# Reshaping a nanobody against a bacterial DUF4258 protein

The starting design was a 119-residue nanobody, modelled against a largely helical face of a bacterial DUF4258 domain-containing protein. All structures were predicted, and every judgment of binding was computed from them rather than measured.

Target sequence: MKVLQQMRQAIRQQKYRISSHANDEMADDFLEAADIENIIFTGKIMRKFTHDPRGARYEVLGDTMDSRRAYAVCRLLASGTFLIITAYVEEKR

Starting nanobody: QVQLQESGGGLVQAGGSLRLSCAASGISISDNILAWYRQTPGKQRERIAIINPVGSKEYVDSVKGRFTISRDDAKNTMYLQMNSLIPEDTAVYYCNLLYISDGGSEEFWGRGTQVTVSS

Backbone model:
């Protein structure tokens, strides 16, 4: 299964966590958990970071529930839990 | 062949309620994003409510608190409960399914149902 499909499966099963740092960033951009879900369902992986000793991180760009473009930076843990590390709205500039 | 069939539209007095249904065939609504749109004459079709596969919902401001989107995956049907209707709600209402696959996405539309709210 492609990694993006694994992320979407984790969302469908509600096996995902939003870190406290991600929650702080989300508040700044008025993003809620439902927006994260929609970013993963509609999005594509824009960047993969492979040199982290905790495993690969992914930057996914997709649509919020209210049609804004936004990024979720995330990791799929060995346990199957999907962790949102940060999220923020795409700047138009 | 995929078909989306709306029902439940009609004429209602202001302050009244209607429940719209969208029954899907040829495709499962499970794992897909569903929405209701409406269109008034002379305007572009607007999305008024959306529900994702895990049940998270969002509405445009003009219908918040009055309309409720829901899904029943076992019956392969989506609903829109419309309360406290006003004449400005008069429109053709369309159901929409966004099919999400490994290779991309595809939208499917119903044919629409007329809702008319008289004063």
């Amino acid at each position: 299964m492609k990694v993006l499909q694994q992320m979407r499966q984790a969302i469908r099963q509600q096996k995902y966590r939003i870190s406290s740092h991600a929650n702080d960033e989300m508040a700044d951009d008025f993003l809620e958990a439902a927006d994260i879900e929609n970013i993963i369902f509609t999005g594509k992986i824009m960047r993969k970071f492979t040199h982290d000793p905790r495993g690969a991180r992914y930057e996914v760009l997709g649509d919020t529930m209210d049609s804004r473009r936004a990024y979720a930076v995330c990791r799929l843990l060995a346990s199957g839990t999907f962790l949102i590390i940060t999220a923020y709205v795409e700047e138009k500039r | 062949q995929v078909q989306l069939q709306e029902s439940g539209g009609g004429l209602v007095q202001a302050g009244g309620s209607l429940r719209l249904s969208c029954a899907a065939s040829g495709i499962s609504i499970s794992d897909n994003i569903l929405a209701w749109y409406r269109q008034t004459p002379g305007k572009q079709r607007e999305r008024i409510a959306i529900i994702n596969p895990v049940g998270s919902k969002e509405y445009v401001d003009s219908v918040k608190g009055r309309f409720t989107i829901s899904r029943d995956d076992a019956k392969n049907t989506m609903y829109l409960q419309m309360n406290s209707l006003i004449p400005e709600d008069t429109a053709v209402y369309y159901c929409n399914l966004l099919y999400i696959s490994d290779g991309g996405s595809e939208e499917f539309w119903g044919r629409g149902t007329q809702v008319t709210v008289s004063s």

Residues are numbered sequentially along each chain, not by an antibody scheme. The nanobody's CDR2 loop lay across the middle of the site. There, Asn52 and Ser56 hydrogen-bonded to target Glu37, Asn52 and Pro53 packed against target Phe41, and Ser56, Val54 and Glu58 rested on target Ala34, Arg12 and Met65, respectively.

Around this loop, CDR1 Asp31 formed a salt bridge with target Arg12, and CDR3 Asp102 hydrogen-bonded to target Gln5. Framework Arg47 hydrogen-bonded to the target's Ser67 and Met65 backbone.

Each candidate carried mutations in the nanobody and was compared with the baseline, the best design up to that point.

## 1. Ile33 to Phe and Pro53 to Arg

With these mutations, the nanobody was predicted to bind much less tightly. Ile33 had grazed target Asn38, Phe41 and Thr42, while Pro53 had packed on Phe41. No reliable pose emerged, so the new contacts were unknown. Both replacements were larger and may have crowded the target's aromatic ring.

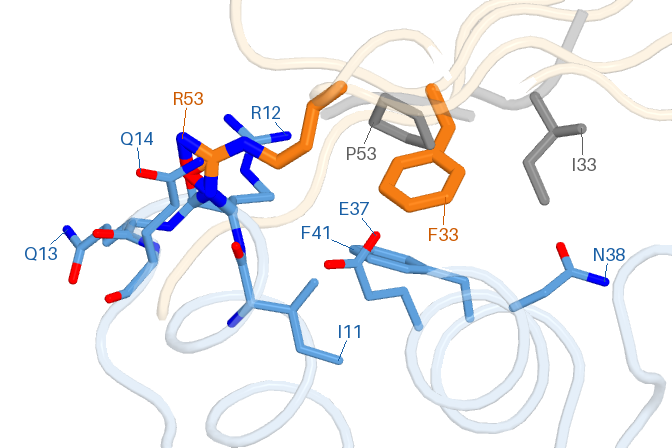
Pro53 to Arg and Ile33 to Phe near target Glu37, Asn38 and Phe41, with old side chains gray, new ones orange and target residues blue. Each close-up shows one of several predicted models, with close polar atoms joined by dashes; some don't hold up in repeat predictions, and the text doesn't count them.

## 2. Val54 to Phe and Asp102 to Arg

With this pair in place, predicted binding fell sharply, and the nanobody could not be placed with confidence. Val54 had rested on target Arg12, and Asp102 had bonded to target Gln5. Added bulk, or a positive charge near the target's arginines, may have been responsible.

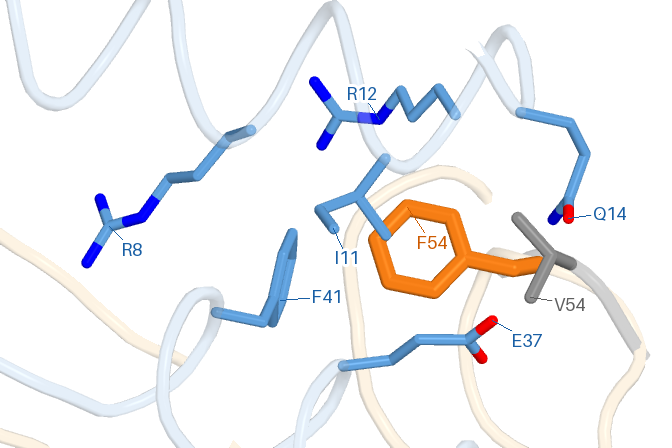
Val54 to Phe among target Ile11, Arg12, Glu37 and Phe41.

## 3. Pro53 to Val and Ser101 to Asn

Against the baseline, this candidate was predicted to be weaker, and its pose was uncertain. Ser101 had only brushed target Arg8, making Pro53, on target Phe41, the likelier loss. Valine is also nonpolar, but it lacks the ring by which proline restrains a loop.

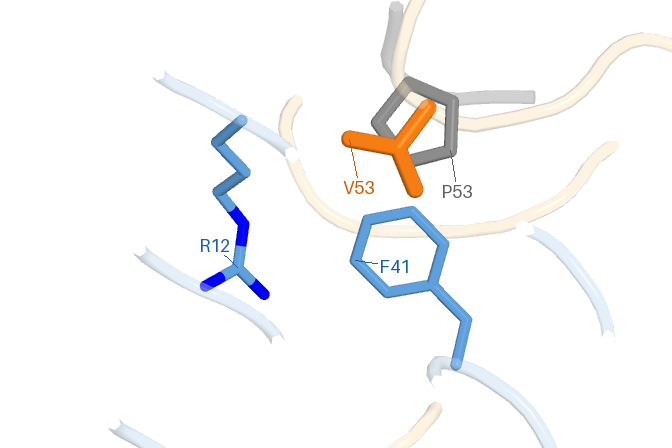
Pro53 to Val beside target Arg12 and Phe41.

## 4. Asn52 to Gly and Ser56 to Gly

With these glycines, the nanobody appeared in the model to bind far less tightly and found no dependable pose. Both side chains that had hydrogen-bonded to target Glu37 were gone, along with their packing on target Phe41 and Ala34. Glycine may also have loosened CDR2.

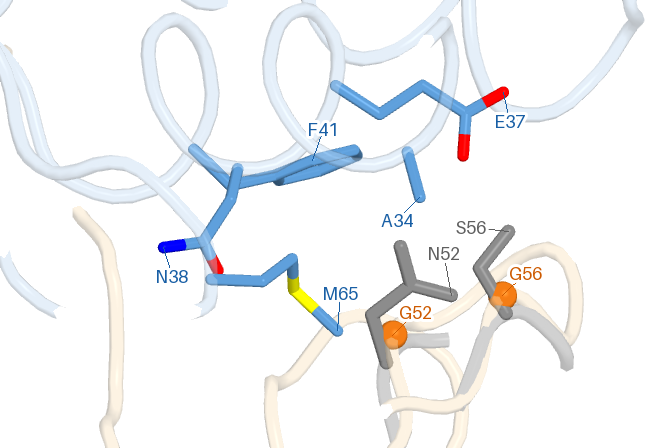
Asn52 to Gly and Ser56 to Gly near target Ala34, Glu37 and Phe41.

## 5. Pro53 to Ser, Val54 to Thr and Ser101 to Gly

With these mutations in place, computed binding fell steeply, leaving no trustworthy pose. The original residues had touched target Phe41, Arg12 and, faintly, Arg8. The effects could not be separated, although the proline had again been removed.

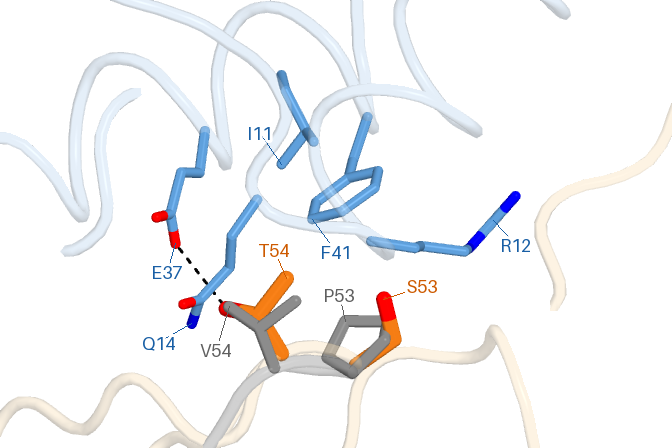
Val54 to Thr and Pro53 to Ser near target Arg12, Glu37 and Phe41.

## 6. Pro53 to Ala and Ile100 to Glu

Relative to the baseline, this pair was predicted to be much weaker, with placement unresolved. Ile100 had lightly touched target Arg8 and Phe41. Glutamate might have paired with the arginine, but both mutations reduced the nonpolar surface available to Phe41.

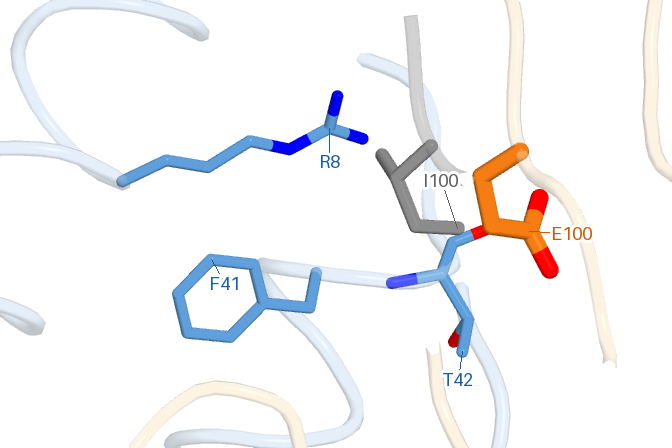
Ile100 to Glu beside target Arg8, Phe41 and Thr42.

## 7. Asn52 to Leu, Val54 to Thr and Ser105 to Asn

With these mutations, the nanobody was predicted to bind more tightly. Leu52 gave up asparagine's contacts and packed against target Glu37, Asn38 and Met65. Thr54 exchanged valine's contact with target Arg12 for packing on Ile11, Glu37 and Phe41, and it hydrogen-bonded to Glu37. Threonine is shaped like valine but carries a hydroxyl, so it could replace the bond lost at position 52.

Asn105 reached the backbone of target Phe41 with a hydrogen bond, where serine had lacked a steady partner. Elsewhere, Ile100 settled on target Arg8, and Arg47 lost its bond to target Ser67. Thr54 had also appeared in candidate 5, so it did not guarantee a gain. The full set became the baseline.

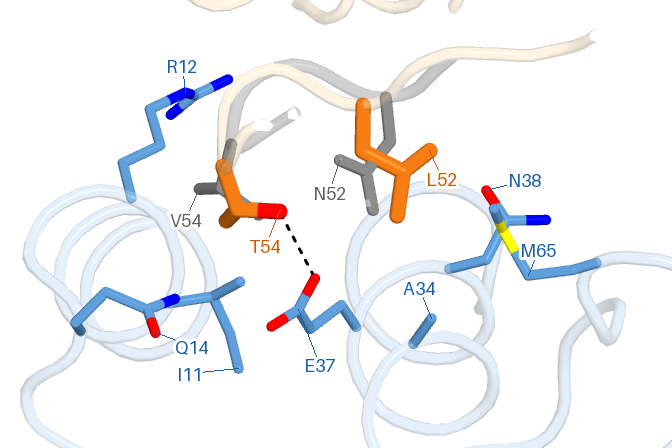
Asn52 to Leu and Val54 to Thr among target Ile11, Glu37, Asn38 and Met65.

## 8. Glu58 to Met and Ile100 to Gln

With this pair in place, modelled binding dropped greatly, and no convincing pose remained. Glu58 had packed on target Met65, and Ile100 on target Arg8. A polar amide may have been a poor match for the hydrocarbon stem of that arginine, although Met58 could also have contributed.

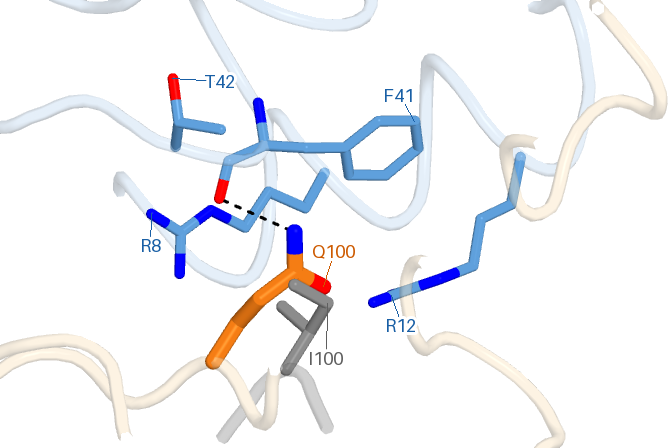
Ile100 to Gln near target Arg8, Arg12 and Phe41.

## 9. Pro53 to Val and Ser56 to Arg

Compared with the baseline, this candidate was predicted to be far weaker and had no reliable placement. Ser56 had packed on target Ala34 and bonded to target Glu37. Arginine could in principle have paired with that acid, but any benefit may have been masked by losing Pro53 from target Phe41.

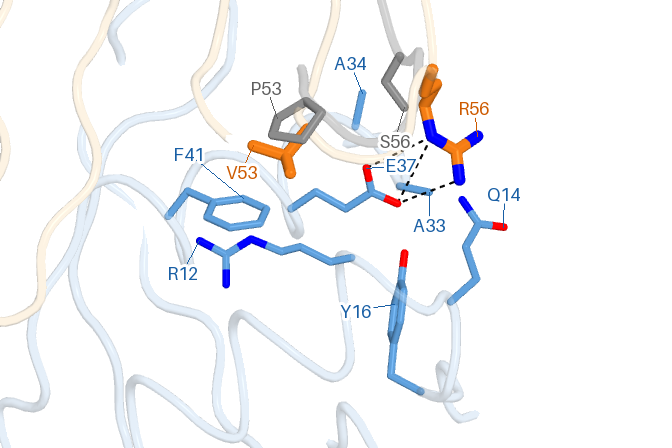
Ser56 to Arg and Pro53 to Val near target Ala34, Glu37 and Phe41.

## 10. Ile33 to Val, Ile50 to Tyr and Asp102 to Gln

With these mutations, the nanobody was expected to bind much less tightly, and its position was uncertain. Ile33, by now packed on target Phe41, was shortened. Ile50, which grazed target Met65, was enlarged, and the partner of target Gln5 lost its charge. Any of these could have mattered.

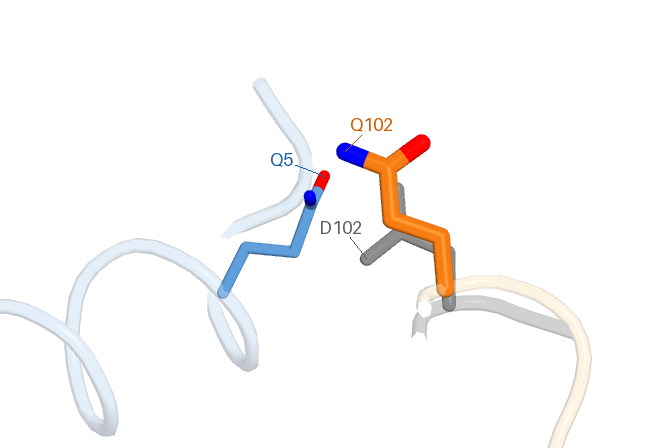
Asp102 to Gln beside target Gln5, with the variant laid onto the earlier design's pose.

## 11. Ile33 to Ala, Glu58 to Asp and Asp102 to Tyr

With this set in place, predicted binding fell heavily, without a credible pose. Shorter side chains at 33 and 58 may have withdrawn packing from target Phe41 and Met65. Tyrosine also put a large ring where a compact acid had bonded to target Gln5.

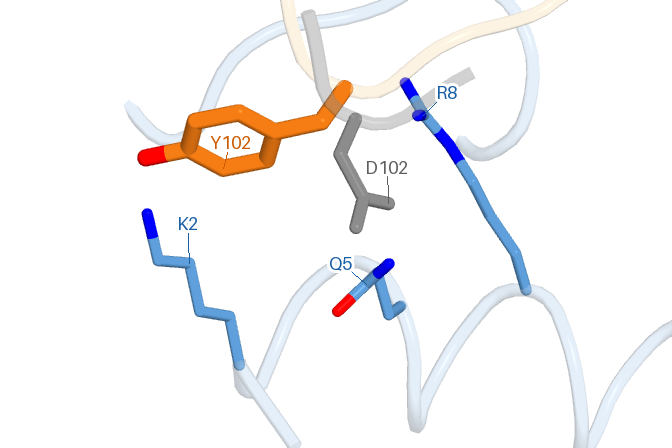
Asp102 to Tyr near target Lys2, Gln5 and Arg8.

## 12. Ser56 to Lys and Glu58 to Ser

Against the baseline, this pair was predicted to be stronger. Serine at 56 had touched target Ala34 and Glu37. Lysine lay along Ala33, Ala34 and Glu37, formed a salt bridge with Glu37 and hydrogen-bonded to target Gln14. Its long stem and charged tip thus both found partners.

Ser58 retained the packing on target Met65 while removing a negative charge. Leu52 gained contact with target Ala34, and Ile100 with target Phe41. The contacts pointed to lysine, although it was not tested alone. Both mutations joined the baseline.

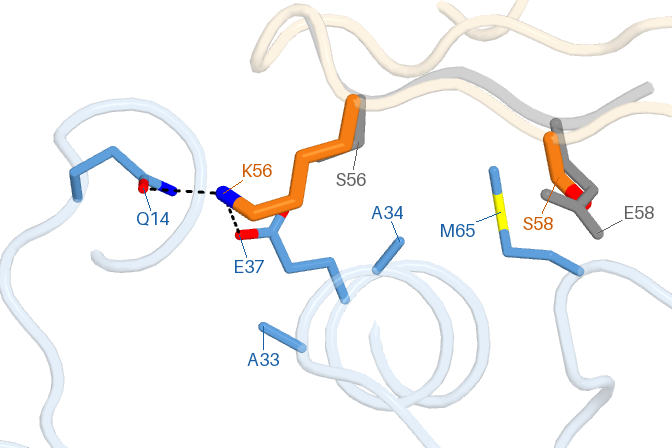
Ser56 to Lys and Glu58 to Ser near target Gln14, Ala33, Ala34, Glu37 and Met65.

## 13. Lys57 to Thr and Glu106 to Arg

With these mutations, the nanobody was predicted to bind far more tightly. Position 57 only skimmed target Met65 before and after, and neither residue at 106 had a steady partner. The contacts therefore did not explain the gain. Both mutations were carried forward.

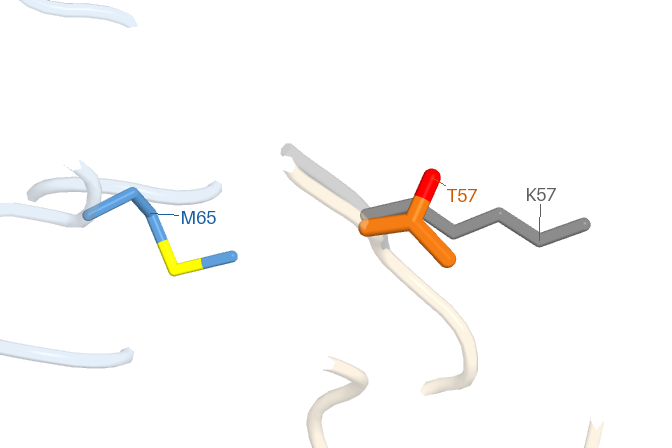
Lys57 to Thr beside target Met65.

## 14. Thr54 to Asn and Asp102 to Thr

With this pair in place, computed binding fell markedly, and the pose became unreliable. Thr54 had packed on target Ile11 while bonding to target Glu37. Asparagine could donate a hydrogen bond but lacked threonine's methyl group. The change to the partner of target Gln5 was an equally possible cause.

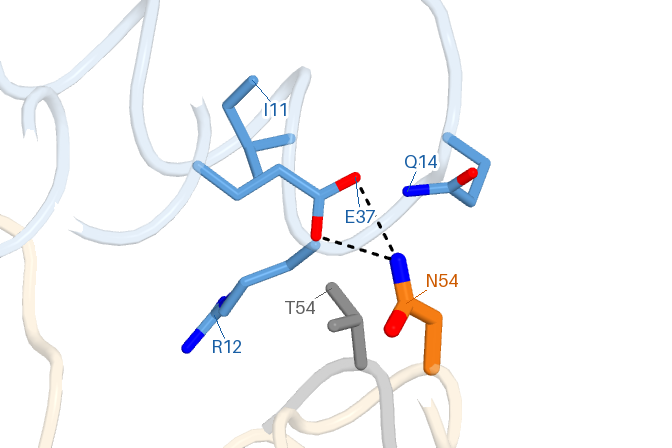
Thr54 to Asn among target Ile11, Arg12, Gln14 and Glu37.

## 15. Leu52 to Gly and Ile100 to Leu

Relative to the baseline, this candidate was predicted to be much weaker. Leu52 had packed on target Ala34, Asn38 and Met65, whereas glycine made no lasting contact. Leu100 kept target Phe41 but lost Arg8. Ile33 also lost its packing on Phe41, and Arg47 regained its bond to target Ser67. That bond apparently could not offset the lost packing.

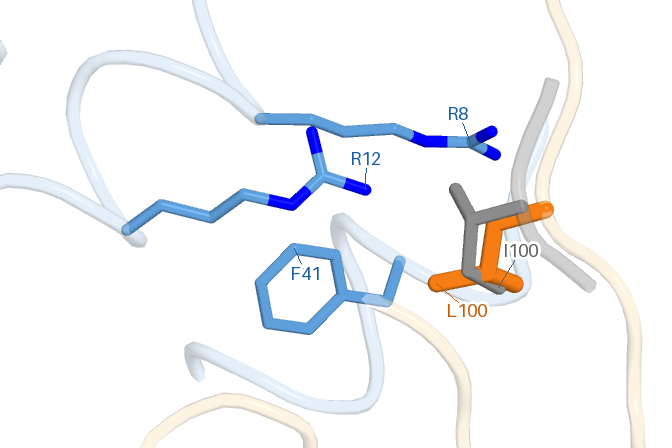
Ile100 to Leu near target Arg8, Arg12 and Phe41.

## 16. Lys56 to Leu and Asp102 to Ser

With these mutations, the nanobody appeared in the model to bind less tightly. Leu56 preserved the packing on target Ala33 and Ala34 but lost lysine's contacts with Glu37 and Gln14. Ser102 still touched target Gln5, without aspartate's hydrogen bond. Packing alone seemed insufficient to replace these polar interactions.

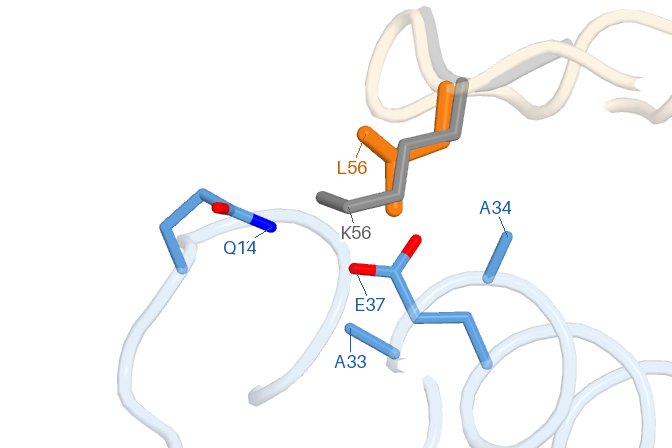
Lys56 to Leu near target Gln14, Ala33, Ala34 and Glu37.

## 17. Thr54 to Ser, Ser58 to Ile and Asp102 to Glu

With this set in place, predicted binding fell sharply, and no pose was dependable. Ser54 kept a hydroxyl for target Glu37 but had less surface for target Ile11. Ile58 added bulk by target Met65, and Glu102 lengthened the acid facing target Gln5. The result suggested that shape mattered even where functional groups were preserved.

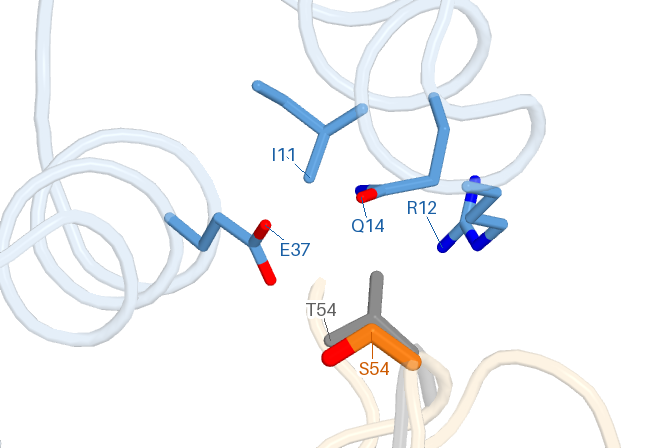
Thr54 to Ser near target Ile11 and Glu37, with the variant laid onto the earlier design's pose.

## The resulting design and what the target favored

Candidate 13 was the best overall. It had a confidently modelled interface and was predicted to bind far better than the starting design. It carried the mutations Leu52, Thr54, Lys56, Thr57, Ser58, Asn105 and Arg106.

Final nanobody: QVQLQESGGGLVQAGGSLRLSCAASGISISDNILAWYRQTPGKQRERIAIILPTGKTSYVDSVKGRFTISRDDAKNTMYLQMNSLIPEDTAVYYCNLLYISDGGNREFWGRGTQVTVSS

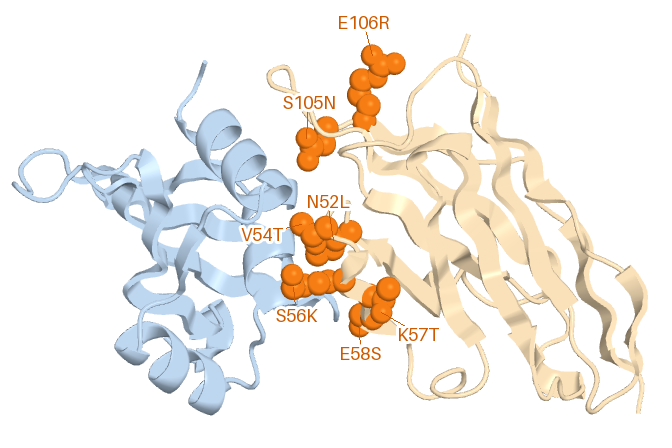
The final complex, with the target pale blue, the nanobody pale orange and side chains that differ from the start shown as orange spheres.

Because mutations always came in groups, the preferences at single positions remained inferences. The predictions favored a CDR2 that combined packing with polar contacts to target Glu37. This meant a small, branched hydroxyl residue at 54 (Thr), a long positive side chain at 56 (Lys) and an aliphatic one at 52 (Leu). They also favored compact nonpolar residues around target Phe41, namely Ile33, Pro53 and Ile100.

At the edges, the favored design kept a short acid at 102 for target Gln5, an amide at 105 for the target's Phe41 backbone, and Ile50 and a small Ser58 against target Met65. Asp31 and Arg47 held target Arg12 and the Met65 backbone but were never varied. Thr57 and Arg106 were worth keeping together, although their benefit was unexplained.

The predictions argued against replacing Pro53, Asp102, Ile33 or Ile100, against glycine at 52, and against giving up the charge of Lys56. Every candidate that did any of these was predicted to bind more weakly than its baseline.